Interviewer: The target is gamma-glutamylaminecyclotransferase, and the binder is a minibinder of 72 residues.
Target sequence: MALVFVYGTLKRGQPNHRVLRDGAHGSAAFRARGRTLEPYPLVIAGEHNIPWLLHLPGSGRLVEGEVYAVDERMLRFLDDFESCPALYQRTVLRVQLLEDRAPGAEEPPAPTAVQCFVYSRATFPPEWAQLPHHDSYDSEGPHGLRYNPRENR
Starting binder sequence: KYEERRRELEAFIGKMKGVFERDFEEAKRLSRDFILRLRASADEDSPEDVKELVDMLILALQPLFIKYGDYQ

The two are predicted to dock like this:
């Protein structure tokens, strides 16, 4: 099992989340919400409004997302789904785990940090780093840059 | 040696528009395999030269992946 941090269209409630639920691809088990321990630029770029995490630690903002434990079959599927290594690169980052709490629950102890794989752009056009930086992605968010899925192109 | 690999890279990029147009899954495989081959040559070429060639390929193919990509 490997840990994968998802920050974009694969998150719950986002356009491609169903990919993680499809047992034909392997298994993915939700572990926690998370936030990157270091800042990264999360930008929306291209004519299809694709979210991209740029592998430029120390720049941008702390990025919110979700951590999944995936088996090797799902990891291989995700590598193909993200067109690795030619489009996205699978890189590593540290994620602070955030607990979901019932109303009235006690404050948790000090946060746990884990190392996760993430699908990011390690090689990117320099001008992408100048796009607006986000701390979380929502395809229907106030930025107005709706994700354009393949079936509508 | 570097110049020969650079010419090989440029030829590969030149044909890939046609491959992307015909068969996106094949374009993914060919792109992956070319990158792996370049990286495997790092013992023969300088690591810096190999990185430069891989970066050039990734950047050159980006518009094609965005235009023809399948986001399942």
């Amino acid at each position: 099992m490997a840990l994968v941090f998802v920050y974009g269209t694969l998150k719950r409630g986002q356009p491609n989340h169903r990919v993680l639920r499809d047992g034909a691809h392997g298994s993915a088990a939700f572990r926690a919400r998370g936030r990157t321990l270091e800042p990264y630029p999360l930008v929306i770029a291209g004519e299809h409004n694709i979210p991209w995490l740029l592998h430029l630690p120390g720049s941008g903002r702390l990025v919110e997302g979700e951590v999944y434990a995936v088996d090797e079959r799902m990891l291989r599927f995700l590598d193909d789904f993200e067109s690795c290594p030619a489009l996205y690169q699978r890189t590593v980052l540290r994620v602070q785990l955030l607990e979901d709490r019932a109303p009235g629950a006690e404050e948790p102890p000090a946060p746990t940090a884990v190392q996760c794989f993430v699908y990011s752009r390690a090689t990117f056009p320099p001008e992408w780093a100048q796009l607006p930086h986000h701390d979380s992605y929502d395809s229907e968010g106030p930025h107005g840059l709706r994700y354009n899925p393949r079936e509508n192109r | 040696k570097y110049e020969e690999r650079r010419r090989e890279l440029e030829a590969f990029i030149g044909k890939m528009k046609g491959v992307f147009e015909r068969d996106f899954e094949e374009a993914k495989r060919l792109s992956r395999d070319f990158i792996l081959r370049l990286r495997a040559s790092a013992d023969e070429d300088s690591p810096e030269d190999v990185k430069e060639l891989v970066d050039m390929l990734i950047l050159a193919l980006q518009p094609l992946f965005i235009k023809y990509g399948d986001y399942q």
What is this target, and where does the binder sit?

Designer: It is an enzyme that helps break down the gamma-glutamylamines left over from crosslinked proteins. The site mixes characters: acidic Asp80 and Glu82, a run from Ser83 to Leu87, a patch from Thr123 to Pro125 beside Trp128, and basic Arg150 and Arg153. In the starting model, the binder's Lys28 pairs with the target's Asp80, its Leu59 lies on Thr123, Phe124 and Pro125, and its Phe65 covers Ser83, Ala86 and Leu87. The structures are models, and every verdict on binding comes from a computed estimate of the interface, not from an experiment.

Interviewer: The first variant carries K28Y and L59R. True or false: it no longer binds the target as well as the baseline, the best design so far?

Designer: True; it is predicted to bind far less well, so the baseline stays. Lys28 forms a salt bridge with the target's Asp80, and Leu59 sits on the patch from Thr123 to Pro125. The variant has no reliable modelled pose, so its new contacts can't be read. A likely reason is that Tyr28 has no positive charge to offer Asp80, though Arg59 may be equally to blame.

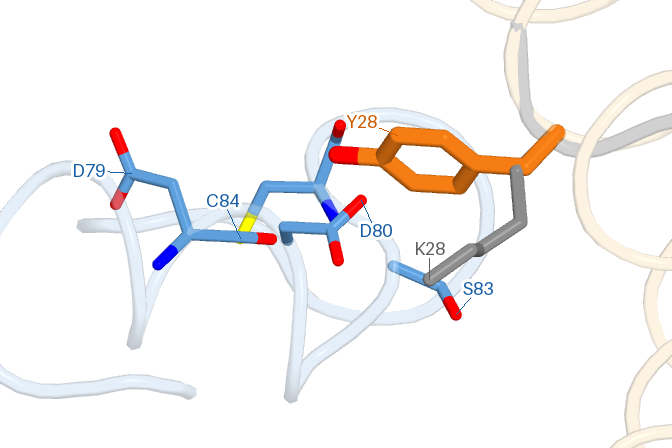
K28Y, with the old side chain in gray, the new one in orange and the target's Asp79, Asp80, Ser83 and Cys84 in blue; the variant is laid onto the earlier design's pose. These views use one predicted model apiece and draw its polar contacts as dashes; the text follows the consensus of the predictions, so the two can differ.

Interviewer: Next, P47K and F65H. Compare this variant with the baseline: which binds the target more tightly?

Designer: The variant, by prediction, and it becomes the new baseline with both substitutions. Residue 47 has no steady contact with the target before or after. At 65, in helix 3, Phe rests on the target's Ser83, Ala86 and Leu87; His keeps Leu87 and gains a hydrogen bond to Ser83. Probably a side chain that is both aromatic and polar suits this mixed spot, though the two substitutions are not tested apart.

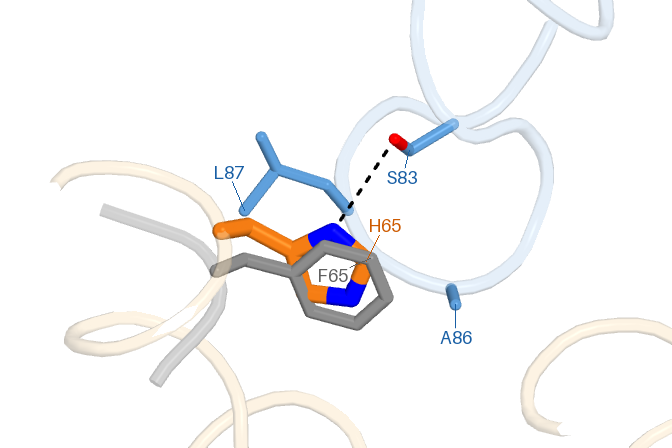
F65H beside the target's Ser83, Ala86 and Leu87.

Interviewer: Now E25R and Q72R. How do they alter the way the binder recognises the target?

Designer: Recognition worsens greatly in the prediction, and the baseline stays. Glu25 sits near the target's Asp80, a like charge, and Arg25 has no steady contact. Gln72, in the C-terminal loop, nestles among the target's Val6, Tyr7, Gly8 and Leu10. Arg72 leaves them for a salt bridge with Glu82 and contact with Tyr88. Presumably one charge pair doesn't repay the loss of that snug set of contacts.

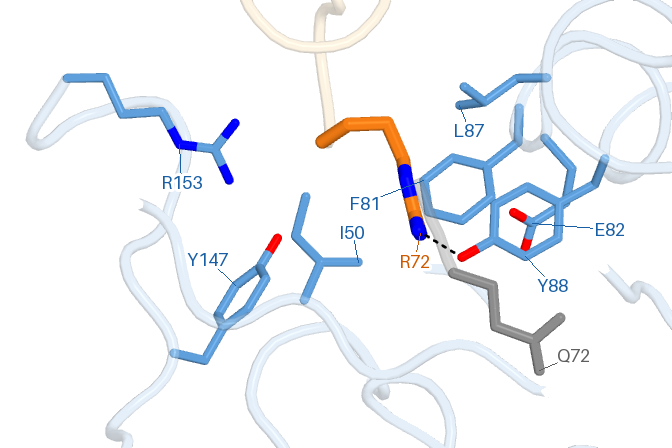
Q72R near the target's Glu82, Tyr88 and Arg153, with the old binder laid onto the new pose.

Interviewer: I58F and Y71F come next. True or false: the binder no longer binds as well as the baseline?

Designer: True; the model expects much weaker binding, and the baseline stays. Ile58 touches the target's Ala86 and Thr123. Tyr71 spreads over Ile50, Glu82, Ser83, Leu87 and Tyr88, and its side chain hydrogen-bonds to Ser83. With no trustworthy pose for the variant, the cause is open. Phe58 may simply be too bulky, while Phe71 loses the hydroxyl.

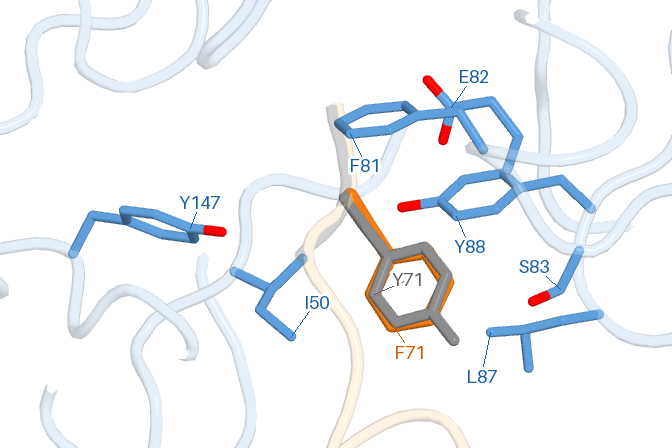
Y71F among the target's Ile50, Glu82, Ser83, Leu87 and Tyr88.

Interviewer: Then Y68W and Y71L. Which is the tighter binder, this variant or the baseline?

Designer: The baseline, by a wide margin in the prediction, so it stays. Tyr68 contributes a hydrogen bond from its backbone to the target's Arg150, while Tyr71 has the broad contacts just described. Again the variant can't be placed with confidence. Leu71 has neither an aromatic ring nor a hydroxyl, which plausibly hurts, but Trp68 could share the blame.

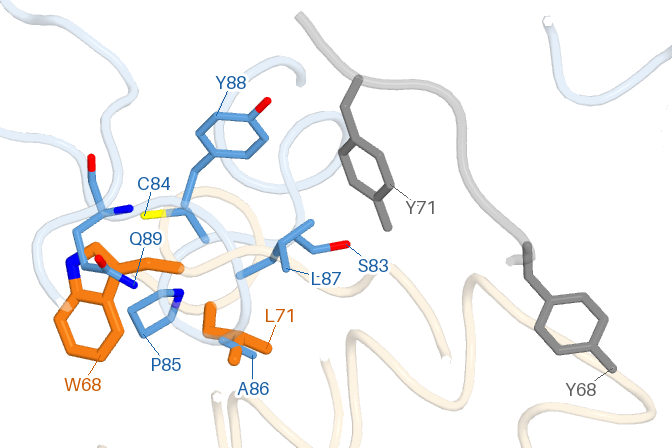
Y68W and Y71L near the target's Ser83, Leu87 and Tyr88, with the variant laid onto the earlier design's pose.

Interviewer: What do D55Q and I66E do to recognition?

Designer: They improve it, according to the prediction, and both go into the new baseline. Asp55 hydrogen-bonds to the target's Thr123; Gln55 only touches it. Ile66 lies on Ile50, Trp52 and Trp128. Glu66 keeps the first two, and its backbone still hydrogen-bonds to Arg153. The acidic side chain may benefit from nearby Arg153, although no salt bridge is modelled. The contacts don't settle which substitution helps.

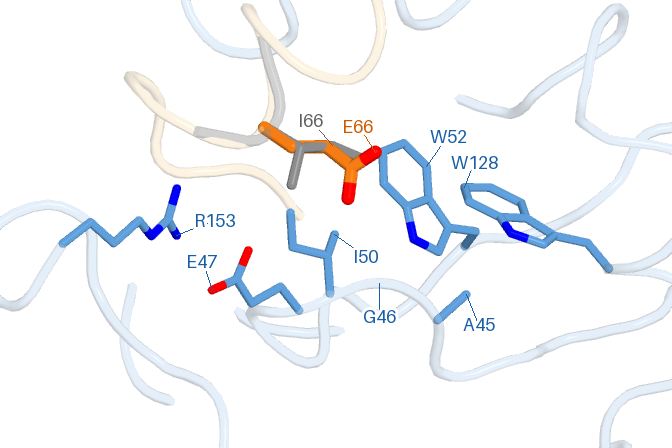
I66E beside the target's Ile50, Trp52, Trp128 and Arg153.

Interviewer: K28R and H65M: true or false, the binder no longer binds as well as the baseline?

Designer: True; binding is predicted to be far weaker, and the baseline stays. Arg28 keeps the salt bridge with the target's Asp80 and adds a hydrogen bond to Ser83. Met65 keeps Leu87 but loses Ser83 entirely. Since the charge at 28 survives, the loss of a polar group at 65 is the likelier culprit, but the pair doesn't prove it.

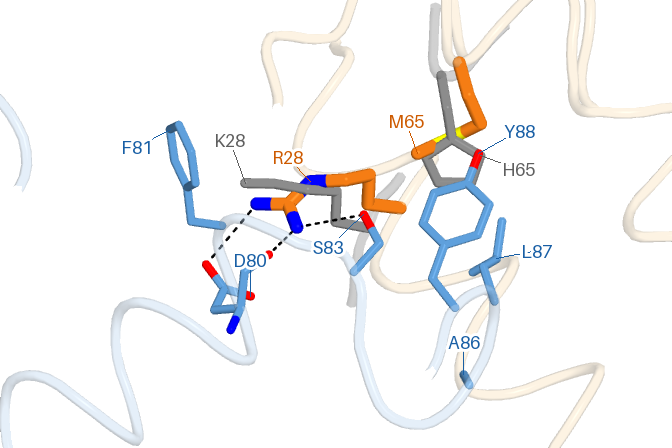
K28R and H65M near the target's Asp80, Ser83 and Leu87.

Interviewer: Now K28N and D70N. Compare the variant with the baseline: which binds more tightly?

Designer: The baseline does, and the predicted gap is large, so it stays. Asn28 still hydrogen-bonds to the backbone of the target's Asp80, but the salt bridge is gone. Asp70, in the C-terminal loop, has a salt bridge with Arg153 and a hydrogen bond to Tyr147. Asn70 loses both, keeping Phe81 and Arg150. Each substitution removes a charge that faces an opposite one, which probably explains the drop.

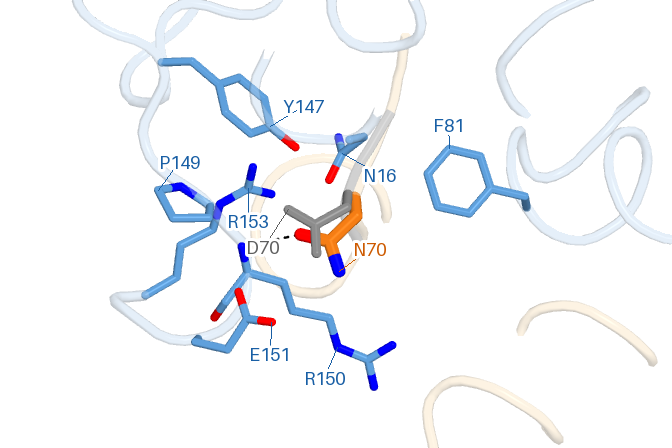
D70N among the target's Asn16, Phe81, Tyr147, Arg150 and Arg153.

Interviewer: How do E66A and Q72E change recognition?

Designer: It worsens sharply in the prediction, and the baseline stays. Ala66 loses the target's Ile50 but keeps Trp52. Glu72 holds on to most of Gln72's neighbours, including Val6, Tyr7 and Leu10, yet now sets a negative charge close to Glu82, where Gln72 has a hydrogen bond. Repulsion there is a reasonable explanation, with some doubt because Ala66 changes too.

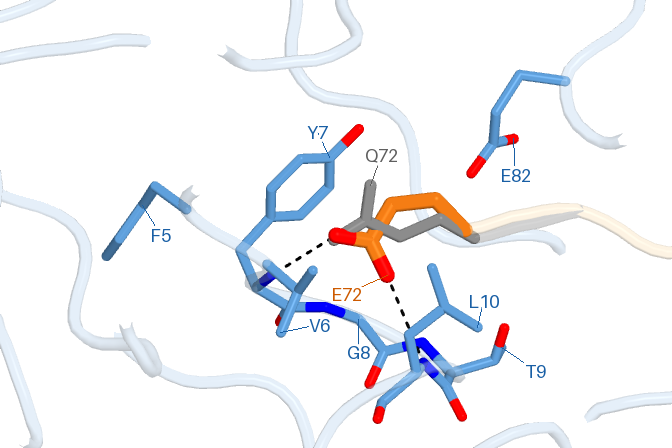
Q72E among the target's Val6, Tyr7, Gly8, Thr9, Leu10 and Glu82.

Interviewer: Take S31I and Y71D. True or false: the binder no longer binds as well as the baseline?

Designer: True; it is expected to bind much less well, and the baseline stays. Residue 31 only grazes the target's Ala86, whether Ser or Ile. Asp71 gains a salt bridge with Arg153 and a hydrogen bond to Tyr147, but gives up Phe81, Glu82, Ser83, Leu87 and Tyr88. A small charged side chain seems a poor stand-in for a broad aromatic one.

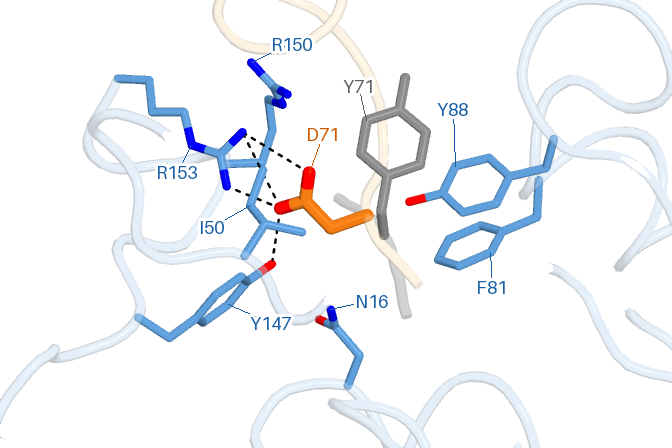
Y71D near the target's Ile50, Phe81, Tyr88, Tyr147 and Arg153.

Interviewer: Next, Q62L and G69E. Which binds the target more tightly, variant or baseline?

Designer: The baseline, and by a lot in the prediction, so it stays. Gln62 lies against the target's Leu87, Pro125 and Trp128 and hydrogen-bonds to Arg121. Gly69 offers Arg153 a backbone hydrogen bond. The variant's pose is too uncertain to interpret. Leu62 can't hydrogen-bond to Arg121, which may matter, but Glu69 could be just as harmful.

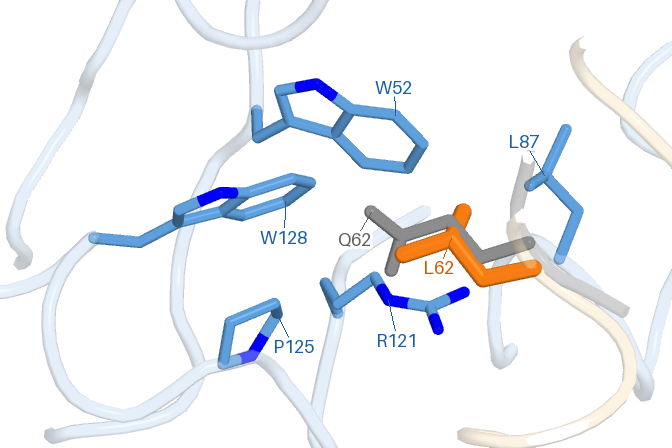
Q62L beside the target's Leu87, Arg121, Pro125 and Trp128.

Interviewer: What happens to recognition with R32Q and Q55E?

Designer: It worsens, plainly but not drastically, in the prediction, and the baseline stays. Gln32 still rests on the target's Pro85 and even gains a hydrogen bond to the backbone of Cys84. Glu55 touches Thr123 just as Gln55 does. These contacts don't explain the decline; losing Arg32's positive charge on a site with acidic residues is only a possibility.

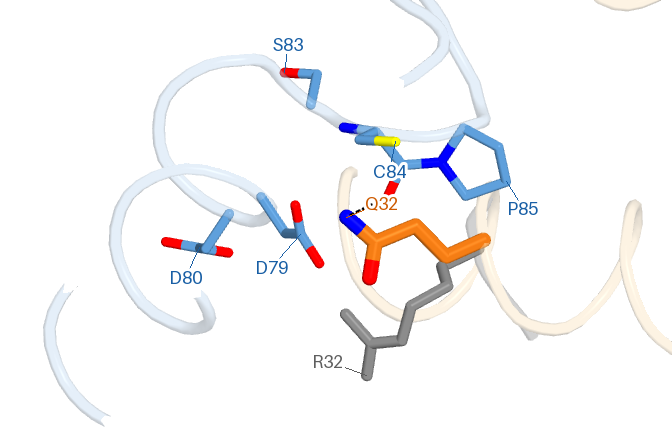
R32Q near the target's Asp80, Ser83, Cys84 and Pro85.

Interviewer: E25P and Y68T: true or false, the binder no longer binds as well as the baseline?

Designer: False; it is predicted to bind about equally well. With no gain, the baseline stays and neither substitution is carried forward. Pro25 removes the like charge near the target's Asp80 but has no steady contact of its own. Tyr68 only skims Arg150 and Arg153, and Thr68 forms a backbone hydrogen bond to Arg150. Most likely neither side chain carries much of the interface.

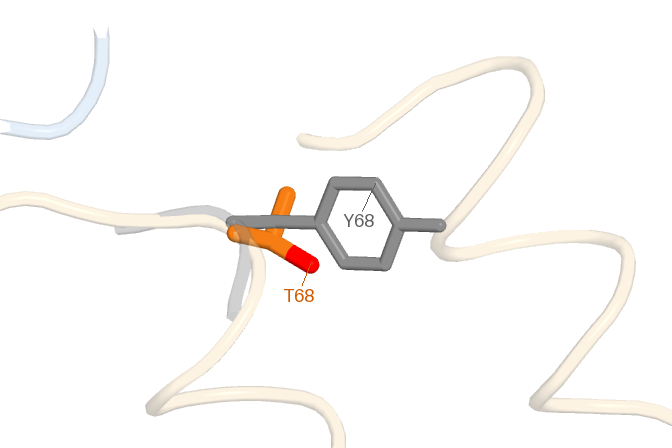
Y68T, with no target residue close enough to be drawn.

Interviewer: Now H65Y and Q72V. Compare the variant with the baseline: which is tighter?

Designer: The baseline, with a large predicted advantage, so it stays. Tyr65 still covers the target's Ser83 and Leu87 but lacks His65's hydrogen bond to Ser83. Val72 merely brushes Thr9, Asn16, Glu82 and Tyr88, losing Gln72's hydrogen bonds to Glu82 and the backbone of Tyr7. Val is short and can't form side-chain hydrogen bonds, a probable part of the loss.

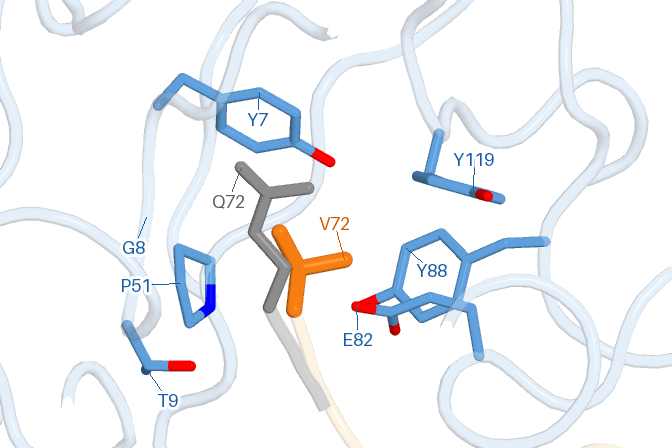
Q72V near the target's Tyr7, Gly8, Thr9, Glu82 and Tyr88.

Interviewer: How do R6L and Q55D alter recognition?

Designer: Recognition improves in the prediction, and the variant becomes the baseline with both substitutions. Residue 6 has no steady contact with the target as Arg or Leu. Asp55, the residue the starting design has, regains the hydrogen bond to the target's Thr123 that Gln55 lacks. Asp is shorter than Gln or Glu, which may suit Thr123 better, though a contribution from Leu6 can't be excluded.

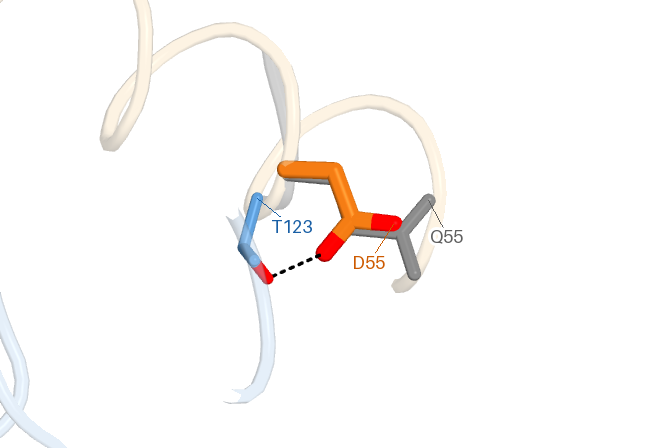
Q55D beside the target's Thr123.

Interviewer: Then E66V and Q72Y. True or false: the binder no longer binds as well as the baseline?

Designer: True; the prediction is for far weaker binding, and the baseline stays. Val66 keeps the target's Ile50 and Trp52 and adds His48. Tyr72 abandons Val6, Tyr7, Gly8 and Leu10 for Glu82, Leu87 and Tyr88, with hydrogen bonds to the backbone of Phe81 and Ser83. Tyr is probably too large for the place Gln72 fills, though losing Glu66's charge may add to the harm.

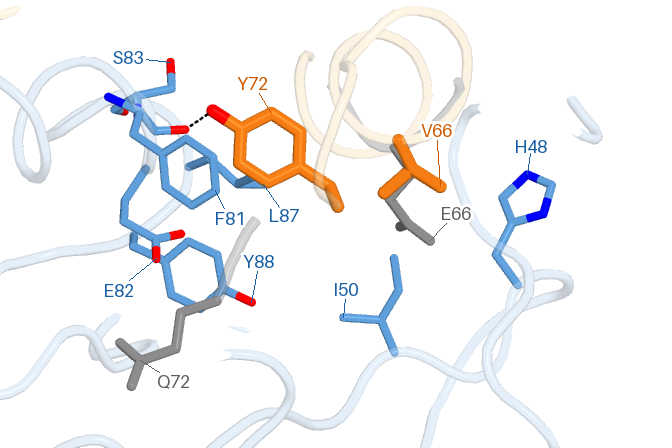
E66V and Q72Y near the target's His48, Ile50, Glu82, Leu87 and Tyr88, with the old binder laid onto the new pose.

Interviewer: And Y71I with Q72I: which binds more tightly, this variant or the baseline?

Designer: The baseline, again by a large predicted margin, so it stays. Ile71 touches only the target's Asn16 and Phe81, and Ile72 only Tyr88. Gone are Tyr71's contacts with Ile50, Glu82 and Leu87 and Gln72's hydrogen bonds. Ile offers neither an aromatic ring nor a polar group, which fits the loss, but the two positions can't be separated.

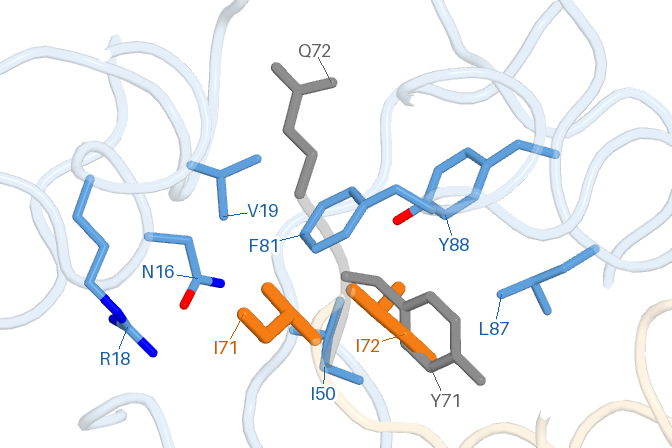
Y71I and Q72I near the target's Asn16, Phe81, Leu87 and Tyr88, with the old binder laid onto the new pose.

Interviewer: Which design is the best overall?

Designer: The variant with R6L and Q55D. It differs from the start by R6L, P47K, F65H and I66E, with Asp55 back in place, and is predicted to bind far better than the start.
Final binder sequence: KYEERLRELEAFIGKMKGVFERDFEEAKRLSRDFILRLRASADEDSKEDVKELVDMLILALQPLHEKYGDYQ

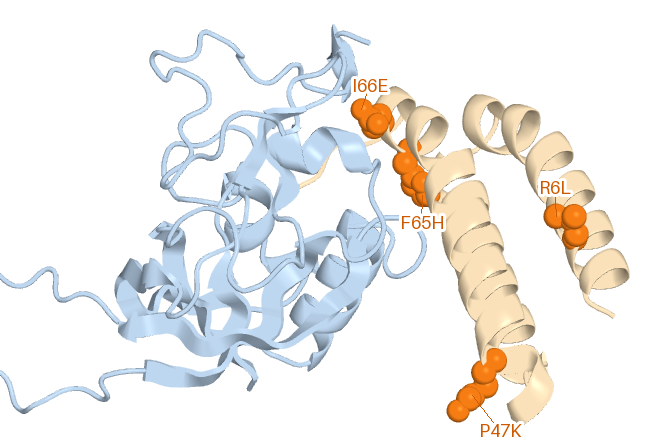
The whole final complex, target in pale blue and binder in pale orange, with the side chains that differ from the start as orange spheres.

Interviewer: So what does this target want from a binder?

Designer: The predictions favor a C-terminal loop that keeps Asp70, Tyr71 and Gln72. Position 71 wants a broad aromatic side chain with a hydroxyl: Phe, Leu, Asp and Ile all come with large losses. Position 72 wants a neutral, polar side chain of Gln's size among the target's Val6, Tyr7, Gly8 and Leu10: Arg, Glu, Val, Tyr and Ile all fare far worse. Asp70 suits Arg153, and its charge seems worth keeping.

On the helices, the predictions favor a positive charge at 28 facing Asp80, His at 65 for Ser83 and Leu87, and Asp at 55 for Thr123. Glu at 66 looks better than Ile, Ala or Val, and Gln at 62 can reach Arg121. What to avoid is greasy side chains where a hydrogen bond is needed, and negative charge beside Glu82. Positions 25 and 68 look more forgiving, since E25P and Y68T together change little.

One doubt covers all of this: every variant changes two residues, so the blame or credit at any single position remains an inference.